A lone tryptophan, set on a strand among mostly helical surroundings, marked the binding site on the target, a DUF2288 domain-containing protein from Alcanivoracaceae. The binder was a nanobody (VHH) that met this site with all three CDR loops and part of its framework.

Target sequence: MAEPDDRALLKAKLNQETARADWRELQPFFARGQTVAVAGDLDLIEVAVAFAEDRVEQIRQWRAQGRVDAVSDDQARGWFDAGQDMWTLVVKPWVLVQPVRPH

Starting nanobody sequence: QVQLQESGGGLVQPGGSLRLSCAASGFTFSNNDMYWVRQAPEKGLEWVSTIGKDGSFTYYKDSVKGRFTVSRDNAKNTLYLQMNSLKPEDAAQYYCATKLDFLDQILYRGQGTQVTVSS

In silico complex, binder last:
């Protein structure tokens, strides 16, 4: 069981590792089925913690709600055409992505 | 129940060509993205190419771009890899593969077909 201080350190590390990338730069990861779309109403760091801690039930709940799932072909095509900027965070083997909103 | 059977491997000289085929059954082929992966002796699996479920997009590892072409025939449940300008570093056991459950990251693959490139 992770100690509370350990989770806080994990969150800080993940926050530092969050990067901004154009979706077109993420095509190798999409091509390997490694990209995970995170809905804009979720905190990317909280989702990344769930992946890092292998919280399968939590992740399945988000999938059932349509808020976390593999990037679909339609999403990928739309983001590619638009040159969509993405917040990105790597939790091997996954790359979690969330569209950067203008405002 | 997923069944993938690769064929078309063989021995070829550098600069030569091979066309690999993969017969698929036991799942809805046209609903799944397909992958080609390869494995050289004592090395891990290496991703080579991806083709989308309707064939509308293709992706390639940088080292094979321009030399390899992935294609699919959804009416025949068959995946193809045309390999041109083969190099010694392309020698490997080649597998076609698919993923059915995103969370498991389980890559279903066949037994593979051997590609050998020698001078």

Nothing was measured in the laboratory: all structures and outcomes were computed. Each mutant was made from, and compared with, the best design so far. Residues were numbered sequentially along each chain, not by an antibody scheme, and all mutations were in the binder.

## Mutant 1: Thr50 to Ile

Thr50 to Ile, when placed in the starting design, was predicted to be unfavorable to binding. Thr50, in CDR2, had rested against target Ala31 and hydrogen-bonded to its backbone. With isoleucine, the binder could not be placed reliably, possibly because this larger side chain lacked the hydroxyl needed for that bond. Threonine was kept.

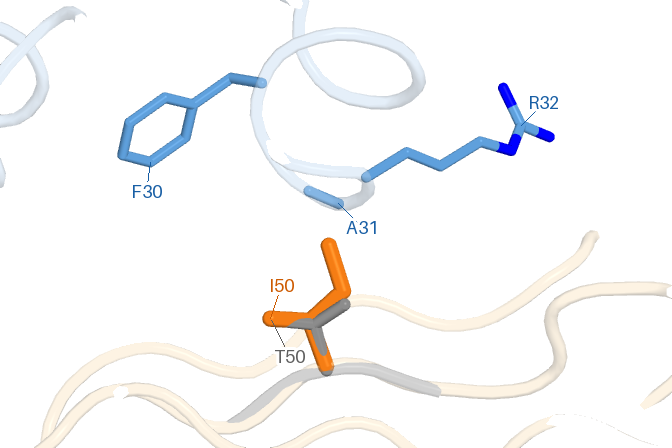
Thr50 to Ile, overlaid on the earlier pose, with the old side chain in gray, the new in orange, and target Phe30, Ala31 and Arg32 in blue. The close-ups each come from a single predicted structure, whose polar contacts are dashed; a bond that most other predictions lack is treated as absent in the text.

## Mutant 2: Phe102 to Asn

With Phe102 to Asn, the binder was predicted to grip the target better. In CDR3, Phe102 had covered target Val36, Arg63, Asp69, Ala70 and Trp94, whereas asparagine touched only Ala70. The neighboring binder residue Leu103, however, left target Ile59 and gained Asp69 and Ala70. Removing the ring may therefore have let the leucine settle onto this patch. The backbone partner of the hydrogen bond from binder Lys99 also shifted, from target Arg32 to Gly33. Asn102 was carried forward.

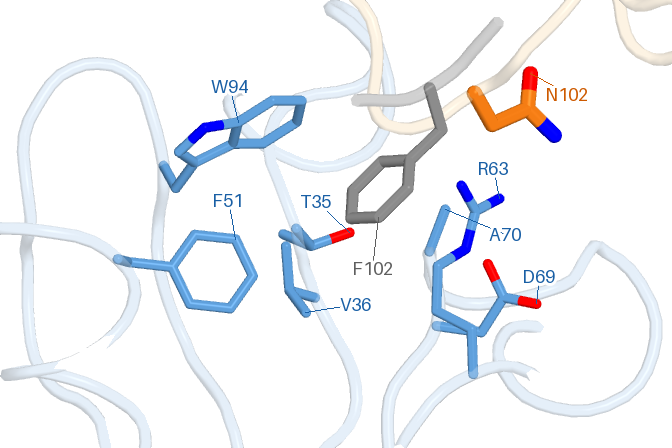
Phe102 to Asn, with target Val36, Arg63, Asp69, Ala70 and Trp94.

## Mutant 3: Asn102 to Phe, Gln105 to Pro and Ile106 to Leu

Within CDR3, Asn102 to Phe, Gln105 to Pro and Ile106 to Leu together decreased the predicted affinity. The restored ring reclaimed most of its former patch, while binder Leu103 lost target Asp69, Ala70 and Trp94 and gained Phe51. Proline gave up the glutamine's contacts with target Pro93 and Trp94, and neither residue at 106 touched the target consistently. The result fitted competition between Phe102 and Leu103, although no single mutation could be blamed. None was retained.

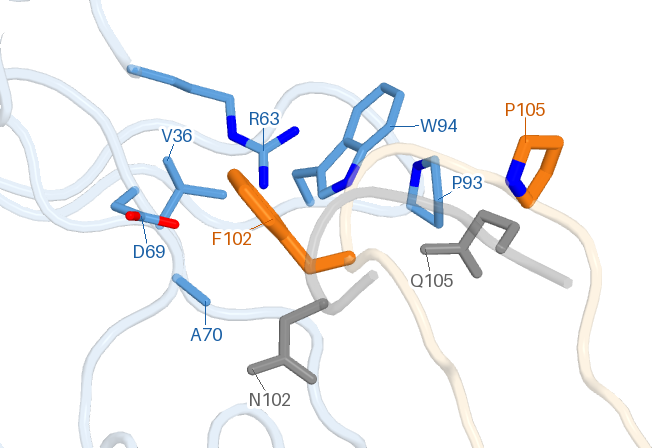
Asn102 to Phe and Gln105 to Pro, with target Val36, Arg63, Ala70, Pro93 and Trp94.

## Mutant 4: Tyr35 to Arg

Tyr35 to Arg, when placed in the best design so far, appeared highly unfavorable to modelled binding and was dropped. This CDR1 tyrosine had only grazed target Ala31, Arg32 and Gly33, yet the mutant gave no dependable complex. Such light contacts did not explain so large a loss, though a positive charge near target Arg32 may have been repelled.

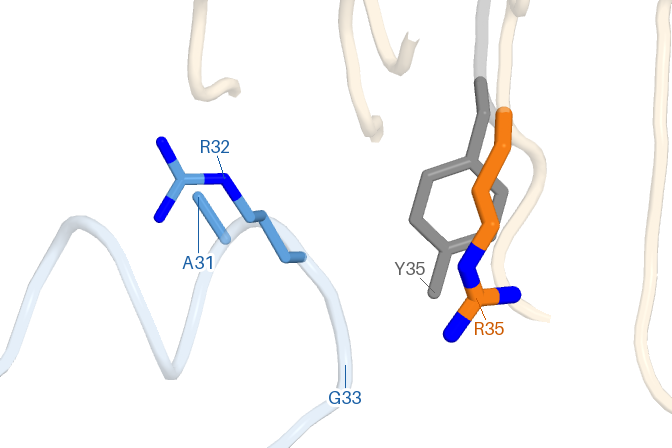
Tyr35 to Arg, with target Ala31, Arg32 and Gly33.

## Mutant 5: Leu103 to Ile

With Leu103 to Ile, the binder was expected to hold the target far less well. Leu103 had nestled against target Val36, Arg63, Asp69, Ala70 and Trp94, and its replacement left the docking uncertain. Because isoleucine matched leucine in size and was similarly hydrophobic, the result suggested a need for a particular shape, with branching next to the backbone poorly tolerated. Leucine stayed.

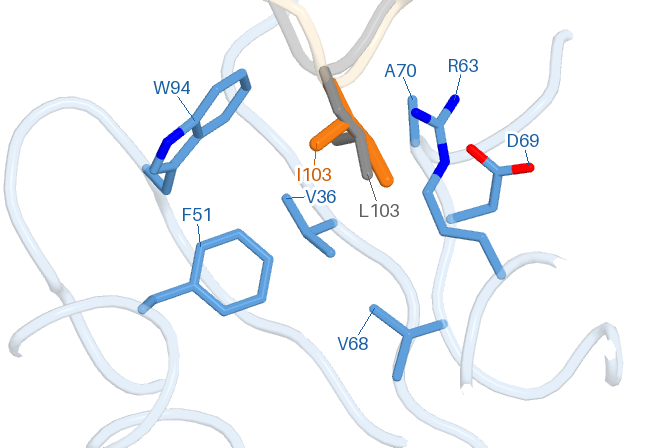
Leu103 to Ile, overlaid on the earlier pose, with target Val36, Phe51, Arg63, Ala70 and Trp94.

## Mutant 6: Leu103 to Asp

The Leu103 to Asp mutation sharply decreased the computed affinity and was set aside. No trustworthy bound arrangement emerged. Aspartate might in principle have paired with target Arg63, but a short, charged side chain was probably a poor substitute against the nonpolar surfaces of target Val36, Ala70 and Trp94.

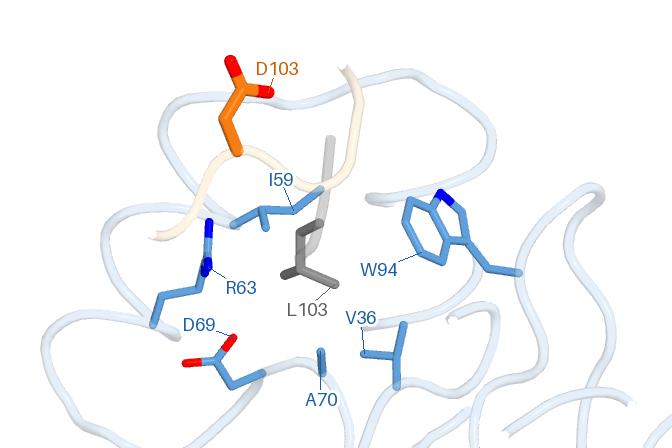
Leu103 to Asp, overlaid on the earlier pose, with target Val36, Arg63, Asp69 and Trp94.

## Mutant 7: Asp54 to Glu, Phe57 to Met and Tyr59 to Glu

Asp54 to Glu, Phe57 to Met and Tyr59 to Glu, placed together in CDR2, were predicted to be very unfavorable to binding. Asp54 had formed a salt bridge with target Arg77, while lying near the like-charged Asp73, which binder Phe57 touched. Tyr59 had hydrogen-bonded to target Gln27 and lain across Phe30 and Ala31. The mutant could not be positioned with confidence. Exchanging the tyrosine ring for a charge was a plausible cause, but the effects were not separated, and the whole set was discarded.

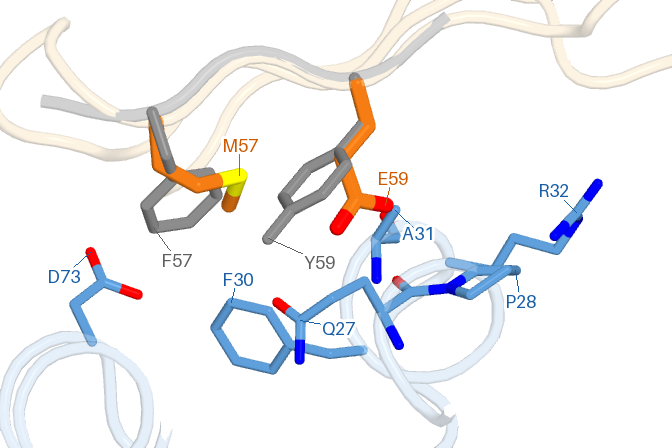
Tyr59 to Glu and Phe57 to Met, overlaid on the earlier pose, with target Gln27, Phe30, Ala31 and Asp73.

## Mutant 8: Leu103 to Glu

With Leu103 to Glu, the modelled grip on the target was much weaker, and again no reliable complex was obtained. Despite its longer reach, glutamate did not rescue an acidic group at this position. Both acids would probably have had to shed water to occupy a largely nonpolar patch beside the negative charge of target Asp69. Leu103 was retained.

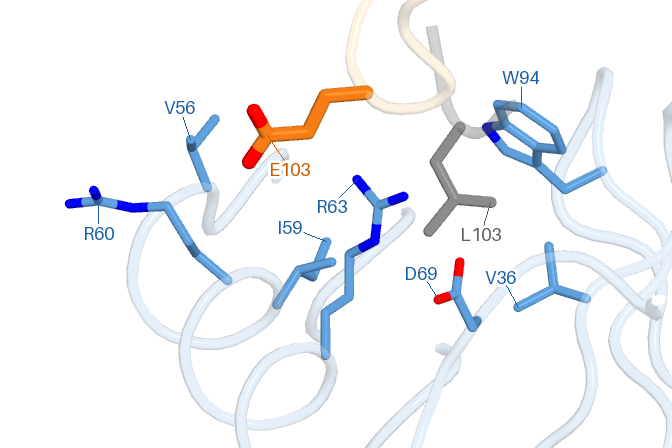
Leu103 to Glu, overlaid on the earlier pose, with target Val36, Ile59, Arg63, Asp69 and Trp94.

## Mutant 9: Asp33 to Arg

Within CDR1, Asp33 to Arg greatly increased the predicted affinity. Asp33 had held a negative charge close to target Asp73. Arginine replaced that likely repulsion with a salt bridge, hydrogen-bonded to the backbone of target Val71 and leaned on Phe30. Binder Lys53 also gained a salt bridge with target Asp74, and binder Asp54 no longer sat close to target Asp73, although Asn102 lost its contact with target Ala70. Better charge matching around the target's acidic pair probably drove the gain. Arg33 was carried forward.

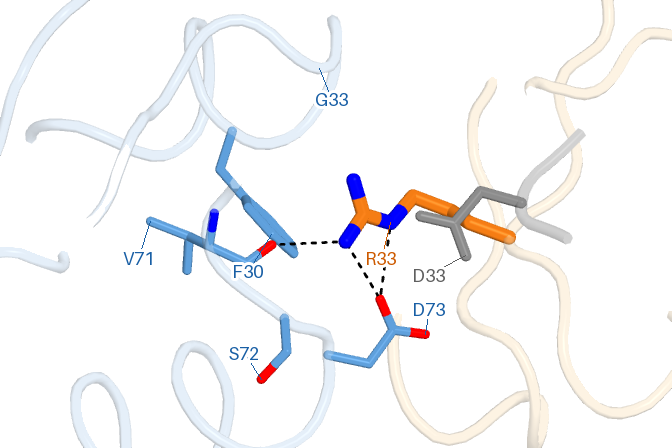
Asp33 to Arg, with target Phe30, Val71 and Asp73.

## Mutant 10: Arg33 to Tyr

Arg33 to Tyr, introduced into the best design so far, was computed to be strongly unfavorable to binding. Tyrosine touched target Asp73 and hydrogen-bonded to it, but the salt bridge and the contacts with Phe30 and Val71 disappeared. Binder Lys53 also released target Asp73 and Asp74, while Asn102 regained target Ala70. A neutral hydrogen bond apparently could not replace the charge pair, and arginine was kept.

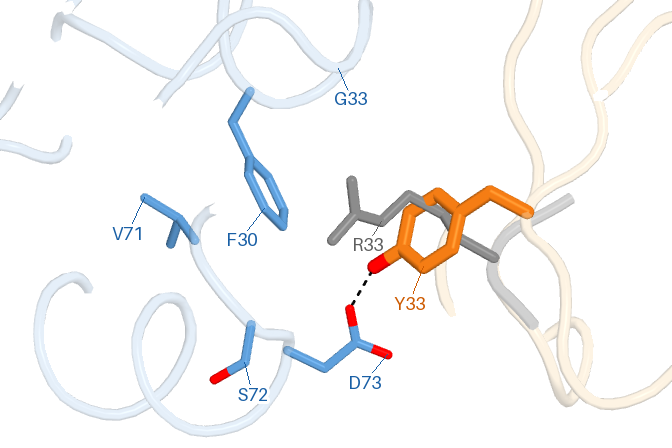
Arg33 to Tyr, with target Phe30, Val71 and Asp73.

## Mutant 11: Asp54 to Glu

With Asp54 to Glu alone, the binder was predicted to grip the target less well. Aspartate had formed a salt bridge with target Arg77, whereas glutamate found no lasting partner. Binder Ser56 lost its hydrogen bond to the same arginine, though Tyr35 gained contact with target Arg32. Since the charge was unchanged, the extra methylene presumably spoiled the local geometry. Asp54 remained.

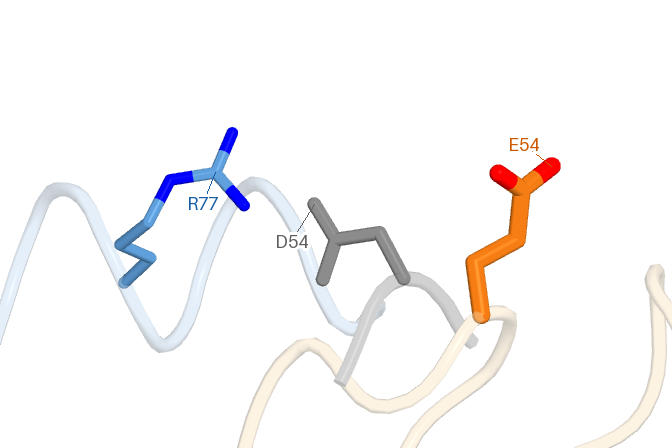
Asp54 to Glu, with target Arg77.

## Mutant 12: Gly52 to Met, Phe57 to Tyr and Tyr59 to Trp

Within CDR2, Gly52 to Met, Phe57 to Tyr and Tyr59 to Trp jointly increased the computed affinity. Gly52 had scarcely reached target Asp73, whereas methionine fitted against Phe30, Asp73 and Arg77. The ring at binder position 57 moved from target Phe30 and Asp73 to Phe80. Trp59 preserved the hydrogen bond to target Gln27 and the packing against Phe30 and Ala31. The set appeared to fill a gap and widen the contact surface, although this comparison could not divide the credit. All three mutations were carried forward.

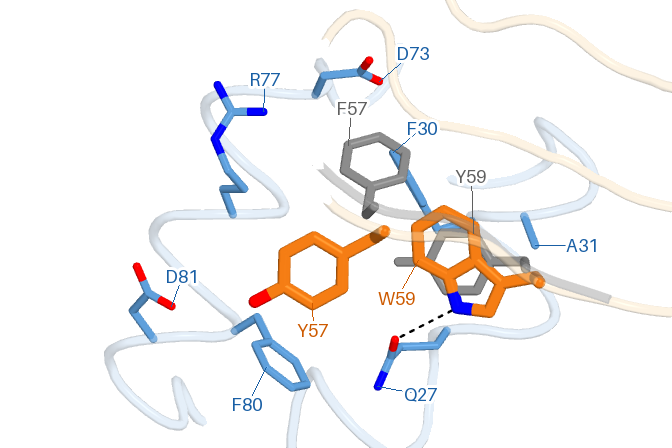
Tyr59 to Trp and Phe57 to Tyr, with target Gln27, Phe30, Ala31, Asp73 and Phe80.

## Mutant 13: Lys53 to Pro

Lys53 to Pro, when placed in the best design so far, seemed unfavorable to predicted binding. This CDR2 lysine had formed a salt bridge with target Asp74 and, through its own backbone, a hydrogen bond to Asp73. Proline still touched Asp73 but made neither bond, consistent with its lack of both a charge and a backbone amide hydrogen. Lysine was kept.

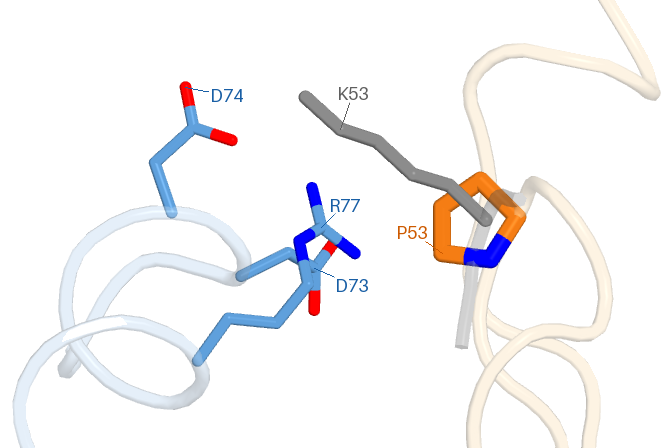
Lys53 to Pro, with target Asp73, Asp74 and Arg77.

## Mutant 14: Thr50 to Trp

With Thr50 to Trp, the binder was expected to grip the target far worse. Threonine's close contact and hydrogen bond with target Ala31 gave way to an uncertain placement of the whole binder. Like isoleucine, tryptophan removed the hydroxyl, and its much greater bulk may have accounted for the heavier penalty. The mutation was dropped.

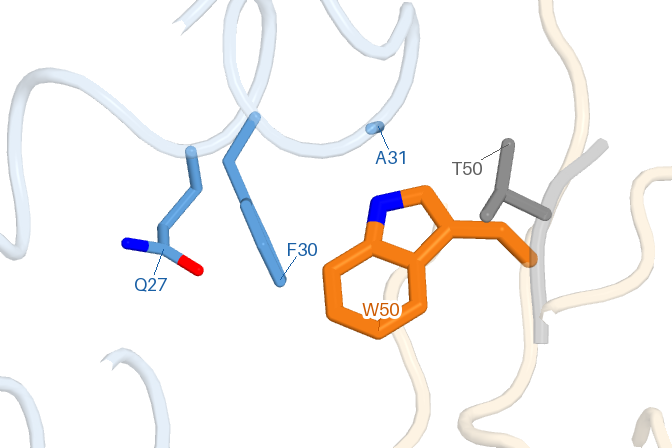
Thr50 to Trp, with target Gln27, Phe30 and Ala31.

## Mutant 15: Arg33 to Lys

The Arg33 to Lys mutation decreased the modelled affinity and was not retained. Lysine preserved the salt bridge with target Asp73 but lost the contact with Phe30 and the hydrogen bond to the Val71 backbone. Relief of a like-charge approach between binder Asp101 and target Asp69 did not compensate. Positive charge thus seemed to supply part of arginine's benefit, with its longer reach and flat guanidinium group adding more.

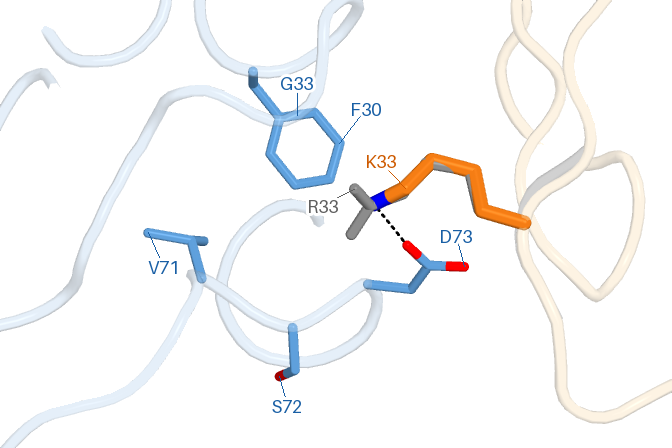
Arg33 to Lys, with target Phe30, Val71 and Asp73.

## Mutant 16: Arg33 to Trp

Arg33 to Trp was predicted to be highly unfavorable to binding. Tryptophan lay against target Phe30, Ala31 and Asp73 and hydrogen-bonded to Asp73, but lacked the salt bridge and the bond to Val71. Binder Lys53 lost its bonds to target Asp73 and Asp74, and Tyr57 left target Phe80, while binder Tyr35 and Asn102 gained contacts. As with tyrosine, aromatic packing appeared to be no substitute for charge, and Arg33 stayed.

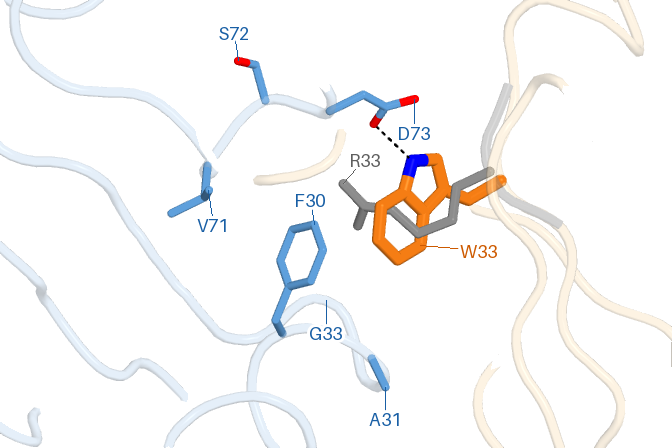
Arg33 to Trp, with target Phe30, Ala31, Val71 and Asp73.

## Mutant 17: Met52 to Gly

With Met52 to Gly, the computed grip on the target weakened. Methionine's packing against target Phe30, Asp73 and Arg77 shrank to a glancing contact with Asp73, and binder Tyr57 lost target Phe80. Elsewhere, binder Tyr35 gained target Arg32, and binder Asp101 was no longer near target Asp69. This reversion isolated a contribution from Met52, which may have both filled space and supported the position of Tyr57. Methionine was kept.

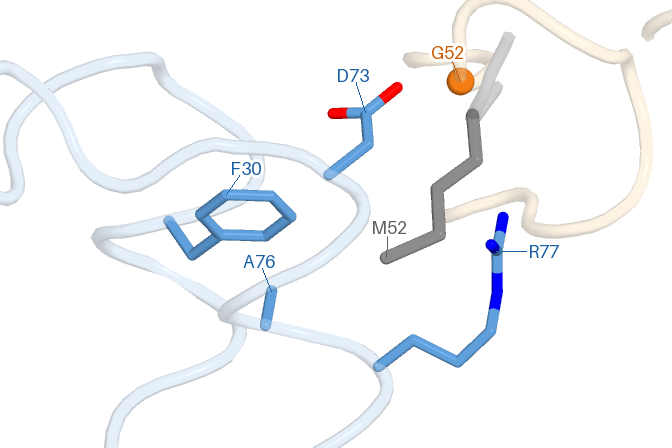
Met52 to Gly, with target Phe30, Asp73, Ala76 and Arg77.

## Final design

Mutant 12 ranked highest overall and was predicted to bind far better than the starting design. It carried Asp33 to Arg, Gly52 to Met, Phe57 to Tyr, Tyr59 to Trp and Phe102 to Asn, and its interface was modelled with confidence.

Final nanobody sequence: QVQLQESGGGLVQPGGSLRLSCAASGFTFSNNRMYWVRQAPEKGLEWVSTIMKDGSYTWYKDSVKGRFTVSRDNAKNTLYLQMNSLKPEDAAQYYCATKLDNLDQILYRGQGTQVTVSS

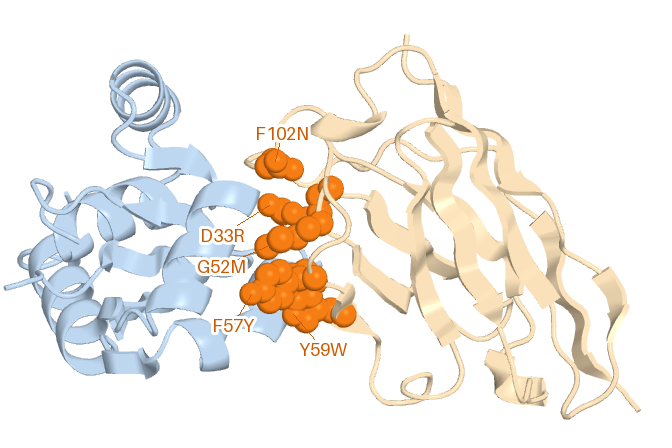
The final complex, with the target in pale blue, the binder in pale orange and the side chains that differ from the start as orange spheres.

## What the predictions favored

Opposite target Asp73 and Asp74, the predictions favored positive charge, supplied by arginine at binder position 33 and lysine at 53. Around target Phe30 and Ala31, they favored a small hydroxyl-bearing threonine at 50 and a space-filling methionine at 52, alongside framework Trp47. An aromatic residue at 59 that could hydrogen-bond to target Gln27, and a tyrosine at 57 reaching target Phe80, suited this surface, though neither was tested alone. Target Arg77 was better matched by aspartate than by glutamate at 54. On the patch around target Val36, Ala70 and Trp94, the preferred arrangement was leucine at 103, with asparagine rather than a competing ring at 102.

The predictions disfavored acidic or aromatic residues at binder position 33, arginine at 35, added bulk at 50, proline at 53, and acids or isoleucine at 103. Even conservative exchanges at 33, 54 and 103 lowered predicted binding, suggesting that this target called for the right side-chain length and shape as well as the right charge or hydrophobicity.